# Substitutions in a minibinder against a PIN family toxin

The target was the PIN family toxin component of a toxin-antitoxin system from Alphaproteobacteria.

Target sequence: MIVVVDTSVIISAALKRDSPPDLALEAALSPHNQMIISREVRDEYREVLFRPKFDRFAPVARRAQLLDTLVDAAILISVTIDIHECADPKDDKYLALAHAGRADVIVSSDDHLLRLHPWRGIAILNPKNFIARAAITPG

Starting binder sequence: MKKLSPEEREERWKELSRRMVEVIGEEGLKTFYEEVAKYPESDRLEIKELALILLERRKAARQ

This is the structural model for those sequences.
């Protein structure tokens, strides 16, 4: 599957090893799946991952390694379209990326995004529902 | 799928907990419980079953 991952899932994975968000992110990075990013989404990952308030929960070096892994593994999609469908406009970038990259799924814990499911044939799943798909598909 | 009785769900939960300790340790299991508590009670057993499958795969891949 081609997968877009919401920044909130990235942060939860970085802070909470072995949690549902962490397992969902690992599944998105597995050889069976292909994660995609845009410049806007990558820049948000970087900005949020390195906020000082997270220093007490996960070392900077581990958060840097996670970002390097994501940038190396994901395919960078050039997004030139505008989408304005979310109640929170900050979330429109995930829809634009998913459409431009022909994603199969967006993984998110944000109820505003989850309520749009399914969106233009794209699934929007929380980490629990995404790992359920990963558990069925042997790695 | 059939729903388990409350007693069957509790026994299954304990079984899954023992297996998870072997994979992520006691401290790892404590942290996992804190995260699962954020989900509705009705989902927690399934989340634990799914997580164990994926955690066992992660452990095997790290070998």
């Amino acid at each position: 599957m081609i997968v877009v991952v919401d920044t909130s899932v990235i942060i939860s994975a970085a802070l909470k090893r072995d949690s549902p968000p962490d397992l969902a992110l690992e599944a998105a990075l597995s050889p069976h799946n292909q994660m995609i990013i845009s410049r806007e989404v990558r820049d948000e990952y970087r900005e949020v991952l390195f906020r000082p308030k997270f220093d007490r929960f996960a070392p900077v070096a581990r958060r840097a390694q996670l970002l390097d892994t994501l940038v190396d593994a994901a395919i960078l999609i050039s997004v030139t379209i505008d989408i304005h469908e979310c109640a929170d406009p900050k979330d429109d970038k995930y829809l634009a990326l998913a459409h431009a990259g022909r994603a199969d799924v967006i993984v998110s814990s944000d109820d505003h995004l989850l309520r749009l499911h399914p969106w233009r044939g794209i699934a929007i799943l929380n980490p629990k529902n995404f790992i359920a798909r990963a558990a069925i598909t042997p790695g | 799928m059939k729903k388990l009785s409350p007693e069957e769900r509790e026994e299954r939960w304990k079984e899954l907990s023992r297996r998870m300790v072997e994979v992520i340790g006691e401290e790892g299991l404590k942290t996992f419980y804190e995260e699962v508590a954020k989900y509705p009670e009705s989902d927690r057993l399934e989340i634990k079953e799914l997580a164990l499958i994926l955690l066992e795969r992660r452990k095997a891949a790290r070998q």

All structures and outcomes described here were computed, and none rests on a binding experiment.

## M20I, F32Y and D43E

Combining the binder substitutions M20I, F32Y and D43E lowered predicted affinity relative to the starting design, which remained the parent. Originally, M20 in helix 1 had no persistent target contact, F32 in helix 2 grazed target D18 and P20, and D43 in helix 3 formed a salt bridge with target K128. The variant could not be placed reliably on the target, and no single substitution could be blamed.

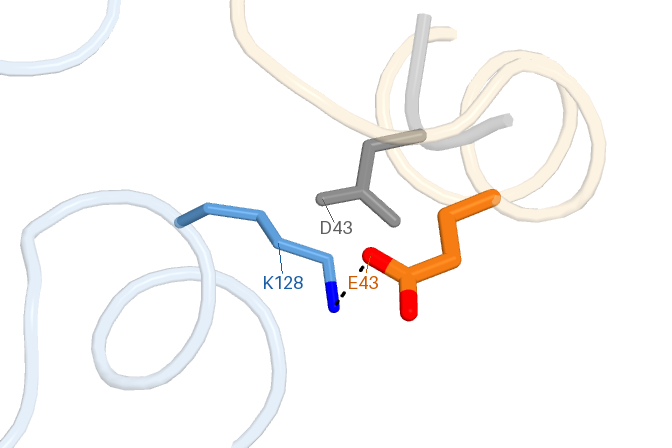
Binder D43E beside target K128, with the old side chain gray, the new one orange and the target blue. The close-ups each come from a single predicted structure, whose polar contacts are dashed; some don't hold up in repeat predictions, and the text doesn't count them.

## T31A, D43E and I47L

With T31A, D43E and I47L, the modelled interaction got stronger. Position 31 in helix 2 made no lasting contact before or after. In helix 3, E43 preserved the salt bridge to target K128, while L47 kept its packing against K128 and also reached target P20. Elsewhere, binder E35 gained contact with P20 and binder Y39 hydrogen-bonded to the K128 backbone, although binder K38 approached the similarly charged target K16. The added contacts may explain the gain, but individual contributions were unresolved. This variant became the parent.

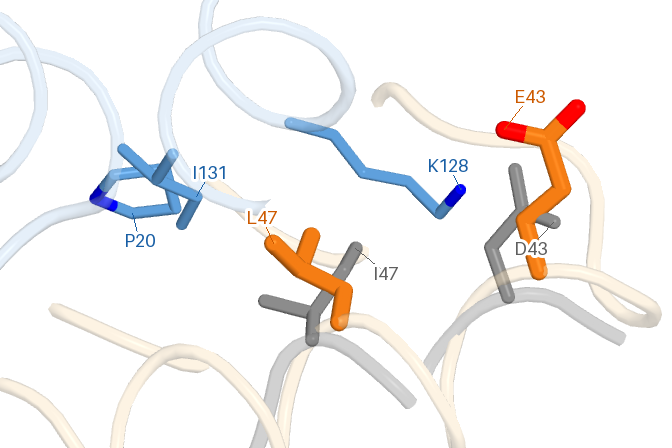
I47L and D43E with target P20, K128 and I131.

## F32Y

On its own, F32Y ranked lower than the parent and was dropped. Both rings rested against target P20, so the contacts did not explain the decline. One possibility is that the added hydroxyl lacked a suitable polar partner.

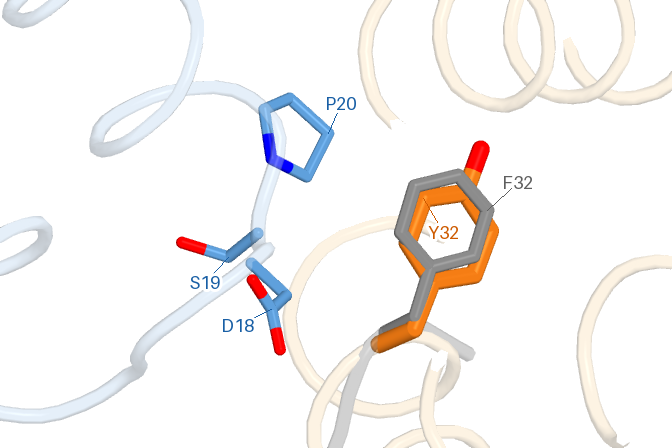
F32Y near target D18, S19 and P20.

## E35M

Predicted affinity fell sharply with E35M. In the parent, this helix 2 glutamate lay against target K16, S19 and P20 and formed a salt bridge with K16. Methionine offers similar reach without the charge, and the variant had no dependable binding orientation, suggesting that packing alone was insufficient here. E35 was retained.

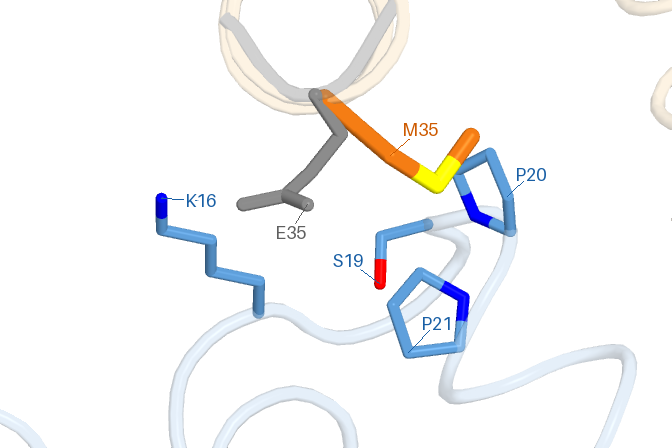
E35M overlaid on the parent's pose, with target K16, S19, P20 and P21.

## E34G

E34G was predicted to diminish binding and was not kept. E34 in helix 2 only brushed target K16, and glycine made no consistent contact. The hydrogen bond from binder Y39 to the target K128 backbone also disappeared. Because glycine tends to destabilize helices, it may have loosened helix 2 and the following loop.

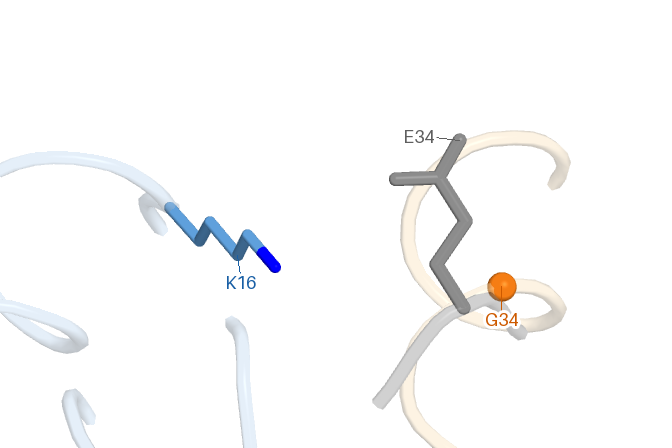
E34G next to target K16.

## S5T, F32Y and E43D

The variant carrying S5T, F32Y and E43D ranked far lower and was discarded. In the parent, loop residue S5 had no regular target partner, F32 contacted target P20, and E43 paired with target K128. No reliable complex emerged after the changes. F32Y had already been unfavorable alone and probably contributed, but the shares of the other two were unknown.

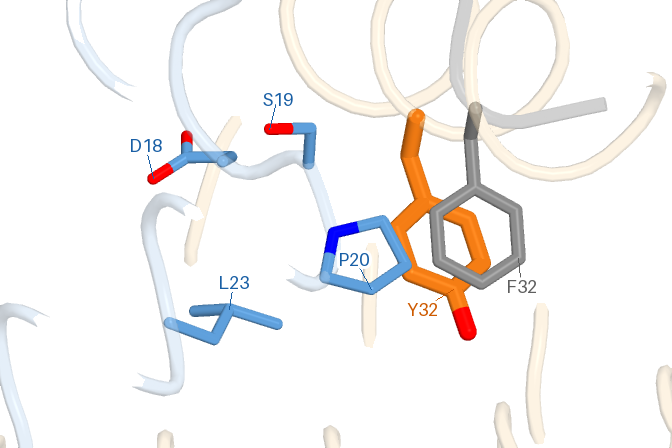
F32Y with target D18, S19, P20 and L23.

## L50N

L50N made the modelled interaction much weaker. The helix 3 leucine had packed against I131 and A132 on a target helix, whereas the asparagine variant's placement was uncertain. A polar amide was probably a poor match for these nonpolar side chains, which cannot replace its hydrogen bonds to water. L50 stayed.

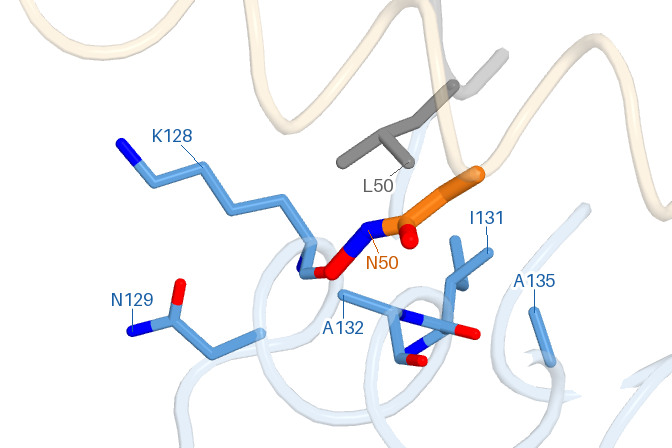
L50N among target K128, N129, I131, A132 and A135.

## L54E

L54E was expected to hurt binding severely and was rejected. One helical turn beyond L50, binder L54 had contacted a hydrophobic patch formed by target L23, I131 and A134. Glutamate yielded no well-defined complex, consistent with the cost of burying a charge against such a surface.

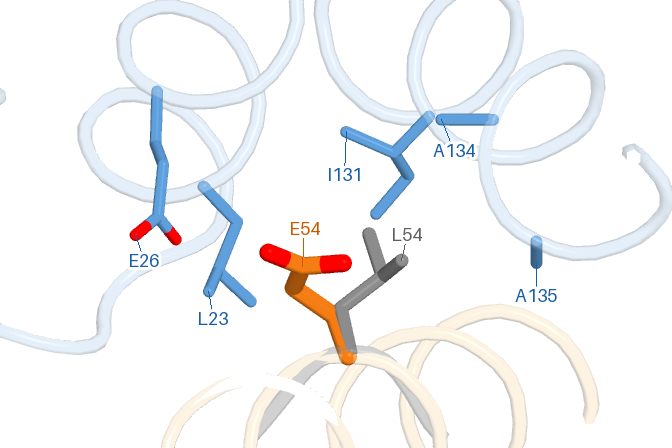
L54E superposed on the parent's pose, with target L23, E26, I131, A134 and A135.

## Y39W

Y39W caused a large fall in predicted affinity. From the loop between helices 2 and 3, Y39 had leaned on target K128 and hydrogen-bonded to its backbone. Tryptophan is bulkier and lacks the hydroxyl, and either difference could explain why the variant found no convincing fit. The tyrosine was kept.

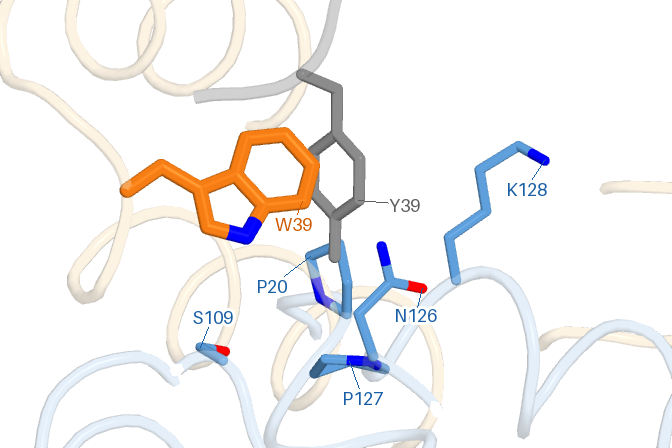
Y39W laid onto the parent's pose, with target P20, S109, N126, P127 and K128.

## A51V, L54M and R58F

Together, A51V, L54M and R58F ranked far below the parent and were set aside. Along helix 3, A51 had lightly touched target L23 and I131, L54 had covered the hydrophobic patch, and R58 had formed salt bridges with target D18, D22 and E26. The variant's binding mode was unresolved. Removing the positive charge from that acidic cluster was a plausible cause, though altered packing at 51 or 54 could also have mattered.

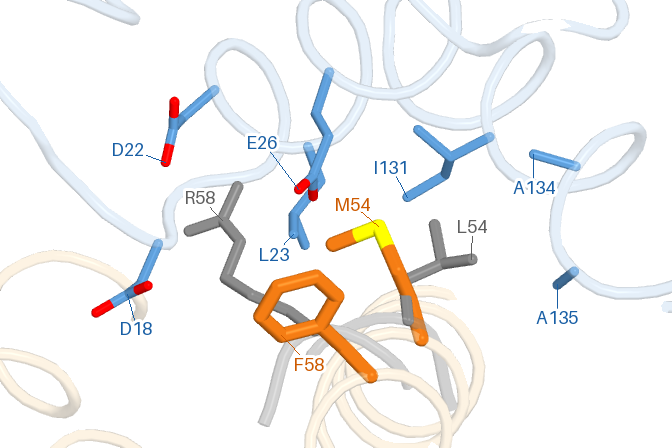
R58F and L54M on the parent's pose, with target D18, D22, L23, E26, I131, A134 and A135.

## R57V

The modelled interaction became far weaker with R57V. R57, late in helix 3, had hydrogen-bonded to the backbone of target A134 and A135 while lying against A135. Valine's short side chain cannot donate such bonds and is less suited to a helix, which may explain why no reliable arrangement was found. R57 remained.

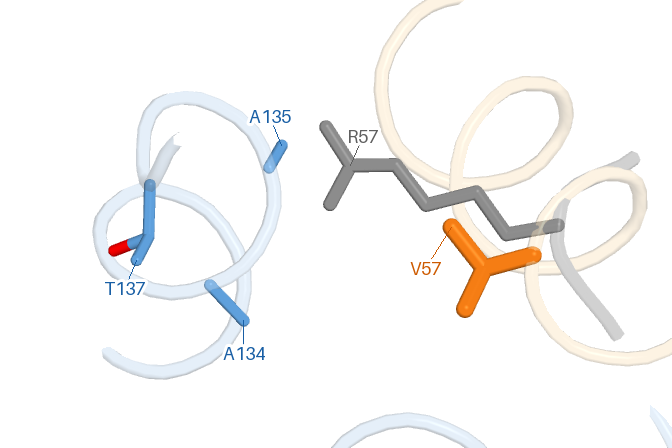
R57V overlaid on the parent's pose near target A134, A135 and T137.

## E35K

The charge reversal E35K was predicted to diminish binding greatly and was not adopted. It replaced the salt-bridge partner of target K16 with another positive residue, leaving the complex poorly defined. Repulsion may have contributed, but the result with neutral methionine suggested that losing the carboxylate was enough.

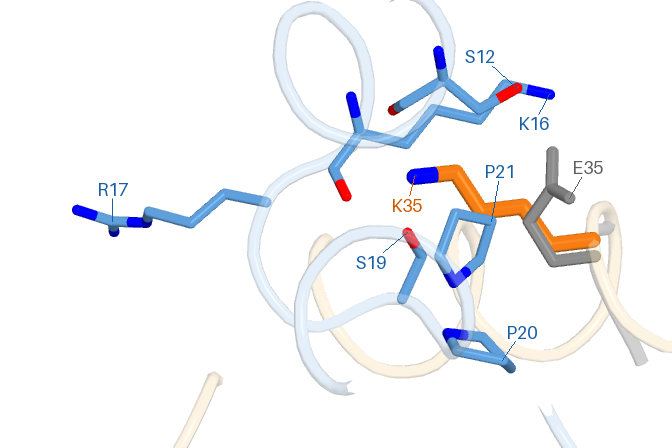
E35K on the parent's pose, with target S12, K16, R17, S19, P20 and P21.

## M20I

Predicted affinity rose with M20I. Neither side chain at this helix 1 position engaged the target consistently, but in helix 2, binder A31 now packed against target K16 and binder E34 formed a salt bridge with it. Isoleucine may have acted indirectly, adjusting how the binder's helices sat together. Its presence in the first, unfavorable combination had concealed this benefit. The variant became the parent.

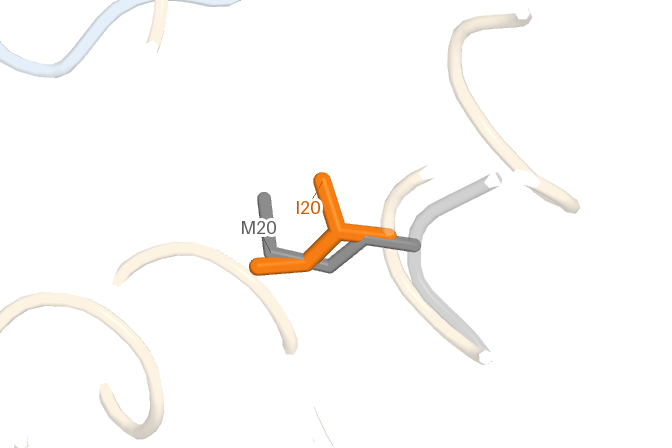
M20I, with no target residue near enough to draw.

## F32Y with I20 present

Applied to the new parent, F32Y ranked far lower. Tyrosine again preserved the contact with target P20, leaving the penalty without an evident structural cause. Its poor showing in two backgrounds nevertheless supported phenylalanine, which was retained.

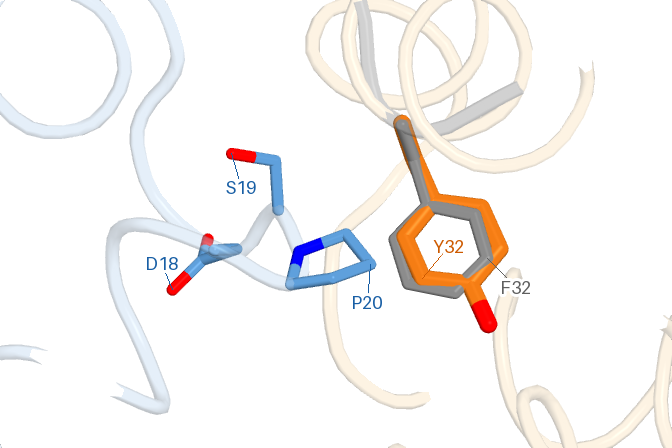
F32Y alongside target D18, S19 and P20.

## E35Q

E35Q greatly weakened the modelled interaction and was discarded. In this parent, E35 contacted target K16, S19, P20 and P21 and kept its salt bridge to K16. Glutamine has nearly the same shape, yet gave no trustworthy placement. Taken with methionine and lysine, it pointed to the negative charge as the important feature.

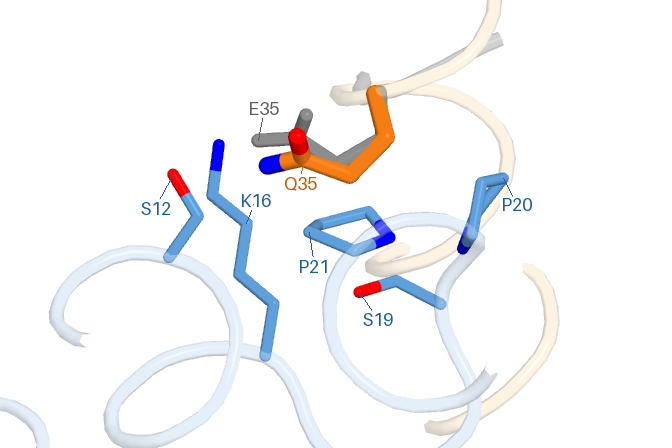
E35Q superposed on the parent's pose, with target S12, K16, S19, P20 and P21.

## E34W, Y39S and L54K

With E34W, Y39S and L54K, predicted affinity fell steeply, and the parent was unchanged. E34 had paired with target K16, Y39 had contacted target N126 and K128 and bonded to the K128 backbone, and L54 had occupied the hydrophobic patch. The variant settled into no clear orientation. Each substitution removed chemistry suited to its site, so any or all could have been responsible.

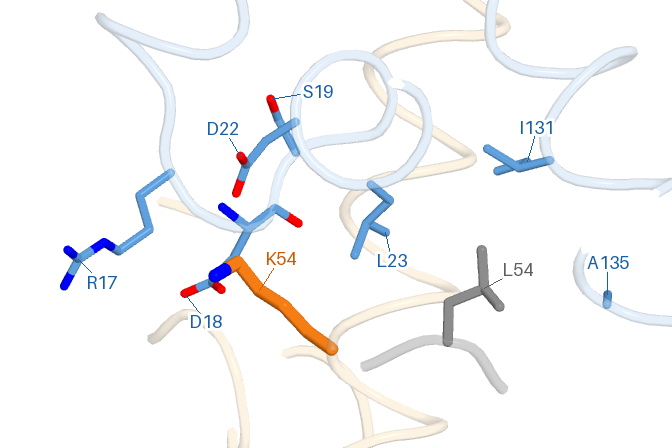
L54K laid onto the parent's pose, with target residues including D18, D22, L23, I131 and A135.

## A51Y

A51Y was expected to hurt binding substantially and was dropped. The small helix 3 alanine had just reached target L23 and I131, and with tyrosine the binder could not be positioned with confidence. There was probably too little room for an aromatic ring, so a light contact need not signal space to fill.

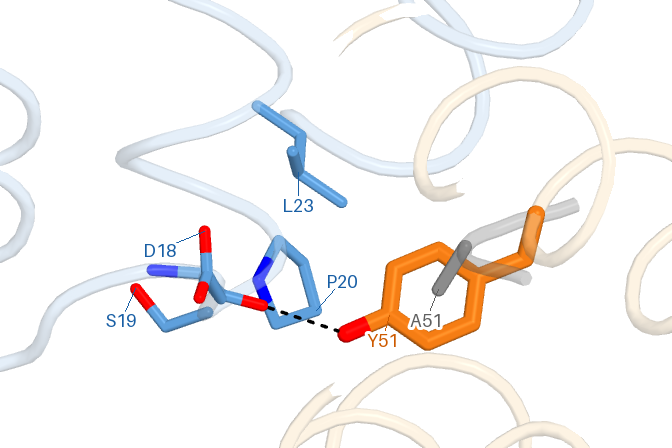
A51Y near target D18, S19, P20 and L23.

## E46D

E46D ranked much lower than the parent. E46 in helix 3 had both packed against target K128 and formed a salt bridge with it. Aspartate keeps the charge but is one methylene shorter, and its complex was indeterminate. Reduced reach or a weaker preference for helices could account for the loss. E46 was kept.

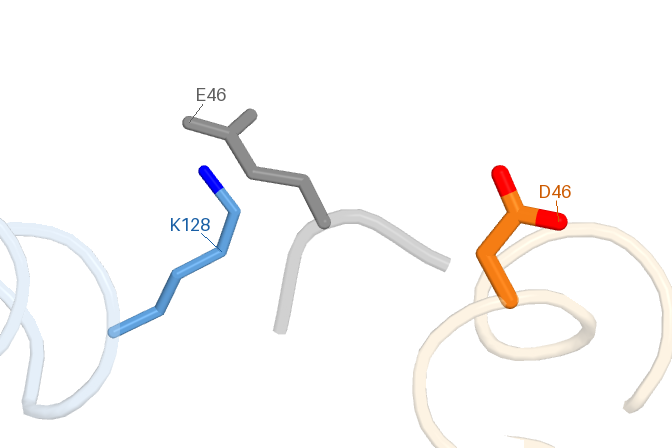
E46D overlaid on the parent's pose beside target K128.

## K3N

K3N was predicted to boost binding and was carried forward. Neither lysine nor asparagine in this N-terminal loop made sustained contact with the target, so the contacts offered no explanation for the gain.

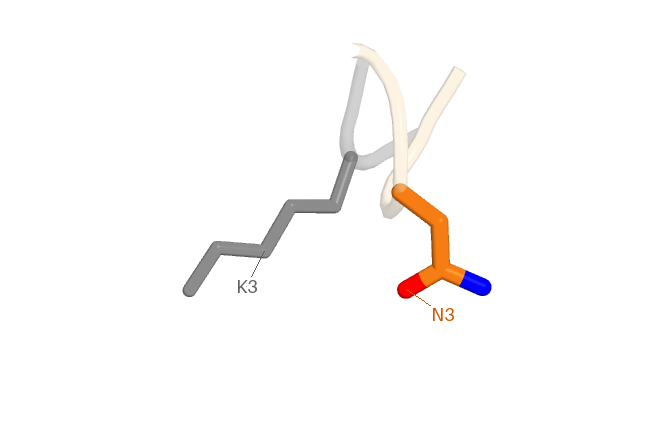
K3N, with no target residue close enough to show.

## K3N, M20I, T31A, D43E and I47L combined

The best design overall carried K3N, M20I, T31A, D43E and I47L. It ranked far higher than the starting design, and its interface was predicted with confidence.

Final binder sequence: MKNLSPEEREERWKELSRRIVEVIGEEGLKAFYEEVAKYPESERLELKELALILLERRKAARQ

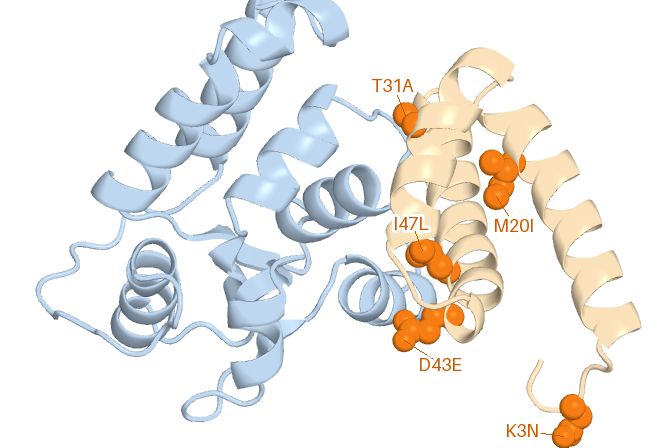
The final complex, with the target pale blue, the binder pale orange and side chains that differ from the start as orange spheres.

## What the target wants from a binder

The predictions favored a nonpolar face on helix 3, with binder L47, L50, I53, L54 and L55 covering target P20, L23, I131, A132, A134 and A135. Leucines at 50 and 54, a small residue at 51 and phenylalanine at 32 in helix 2 were each preferred over the single substitutions tried.

Around that face, the favored design matched the target's charges. Binder glutamates at 34 and especially 35 met target K16, those at 43 and 46 met target K128, and binder R58 faced target D18, D22 and E26, although R58 was never changed alone. Binder Y39 and R57 supplied hydrogen bonds to the target backbone. Outside the direct interface, I20 and N3 were also expected to help.

The predictions argued against polar or charged residues on the hydrophobic face, loss of the negative charge at 35, glycine at 34, shorter side chains at 46 or 57, and added bulk at 39 or 51. Even the conservative substitutions F32Y, E35Q and E46D lowered predicted affinity.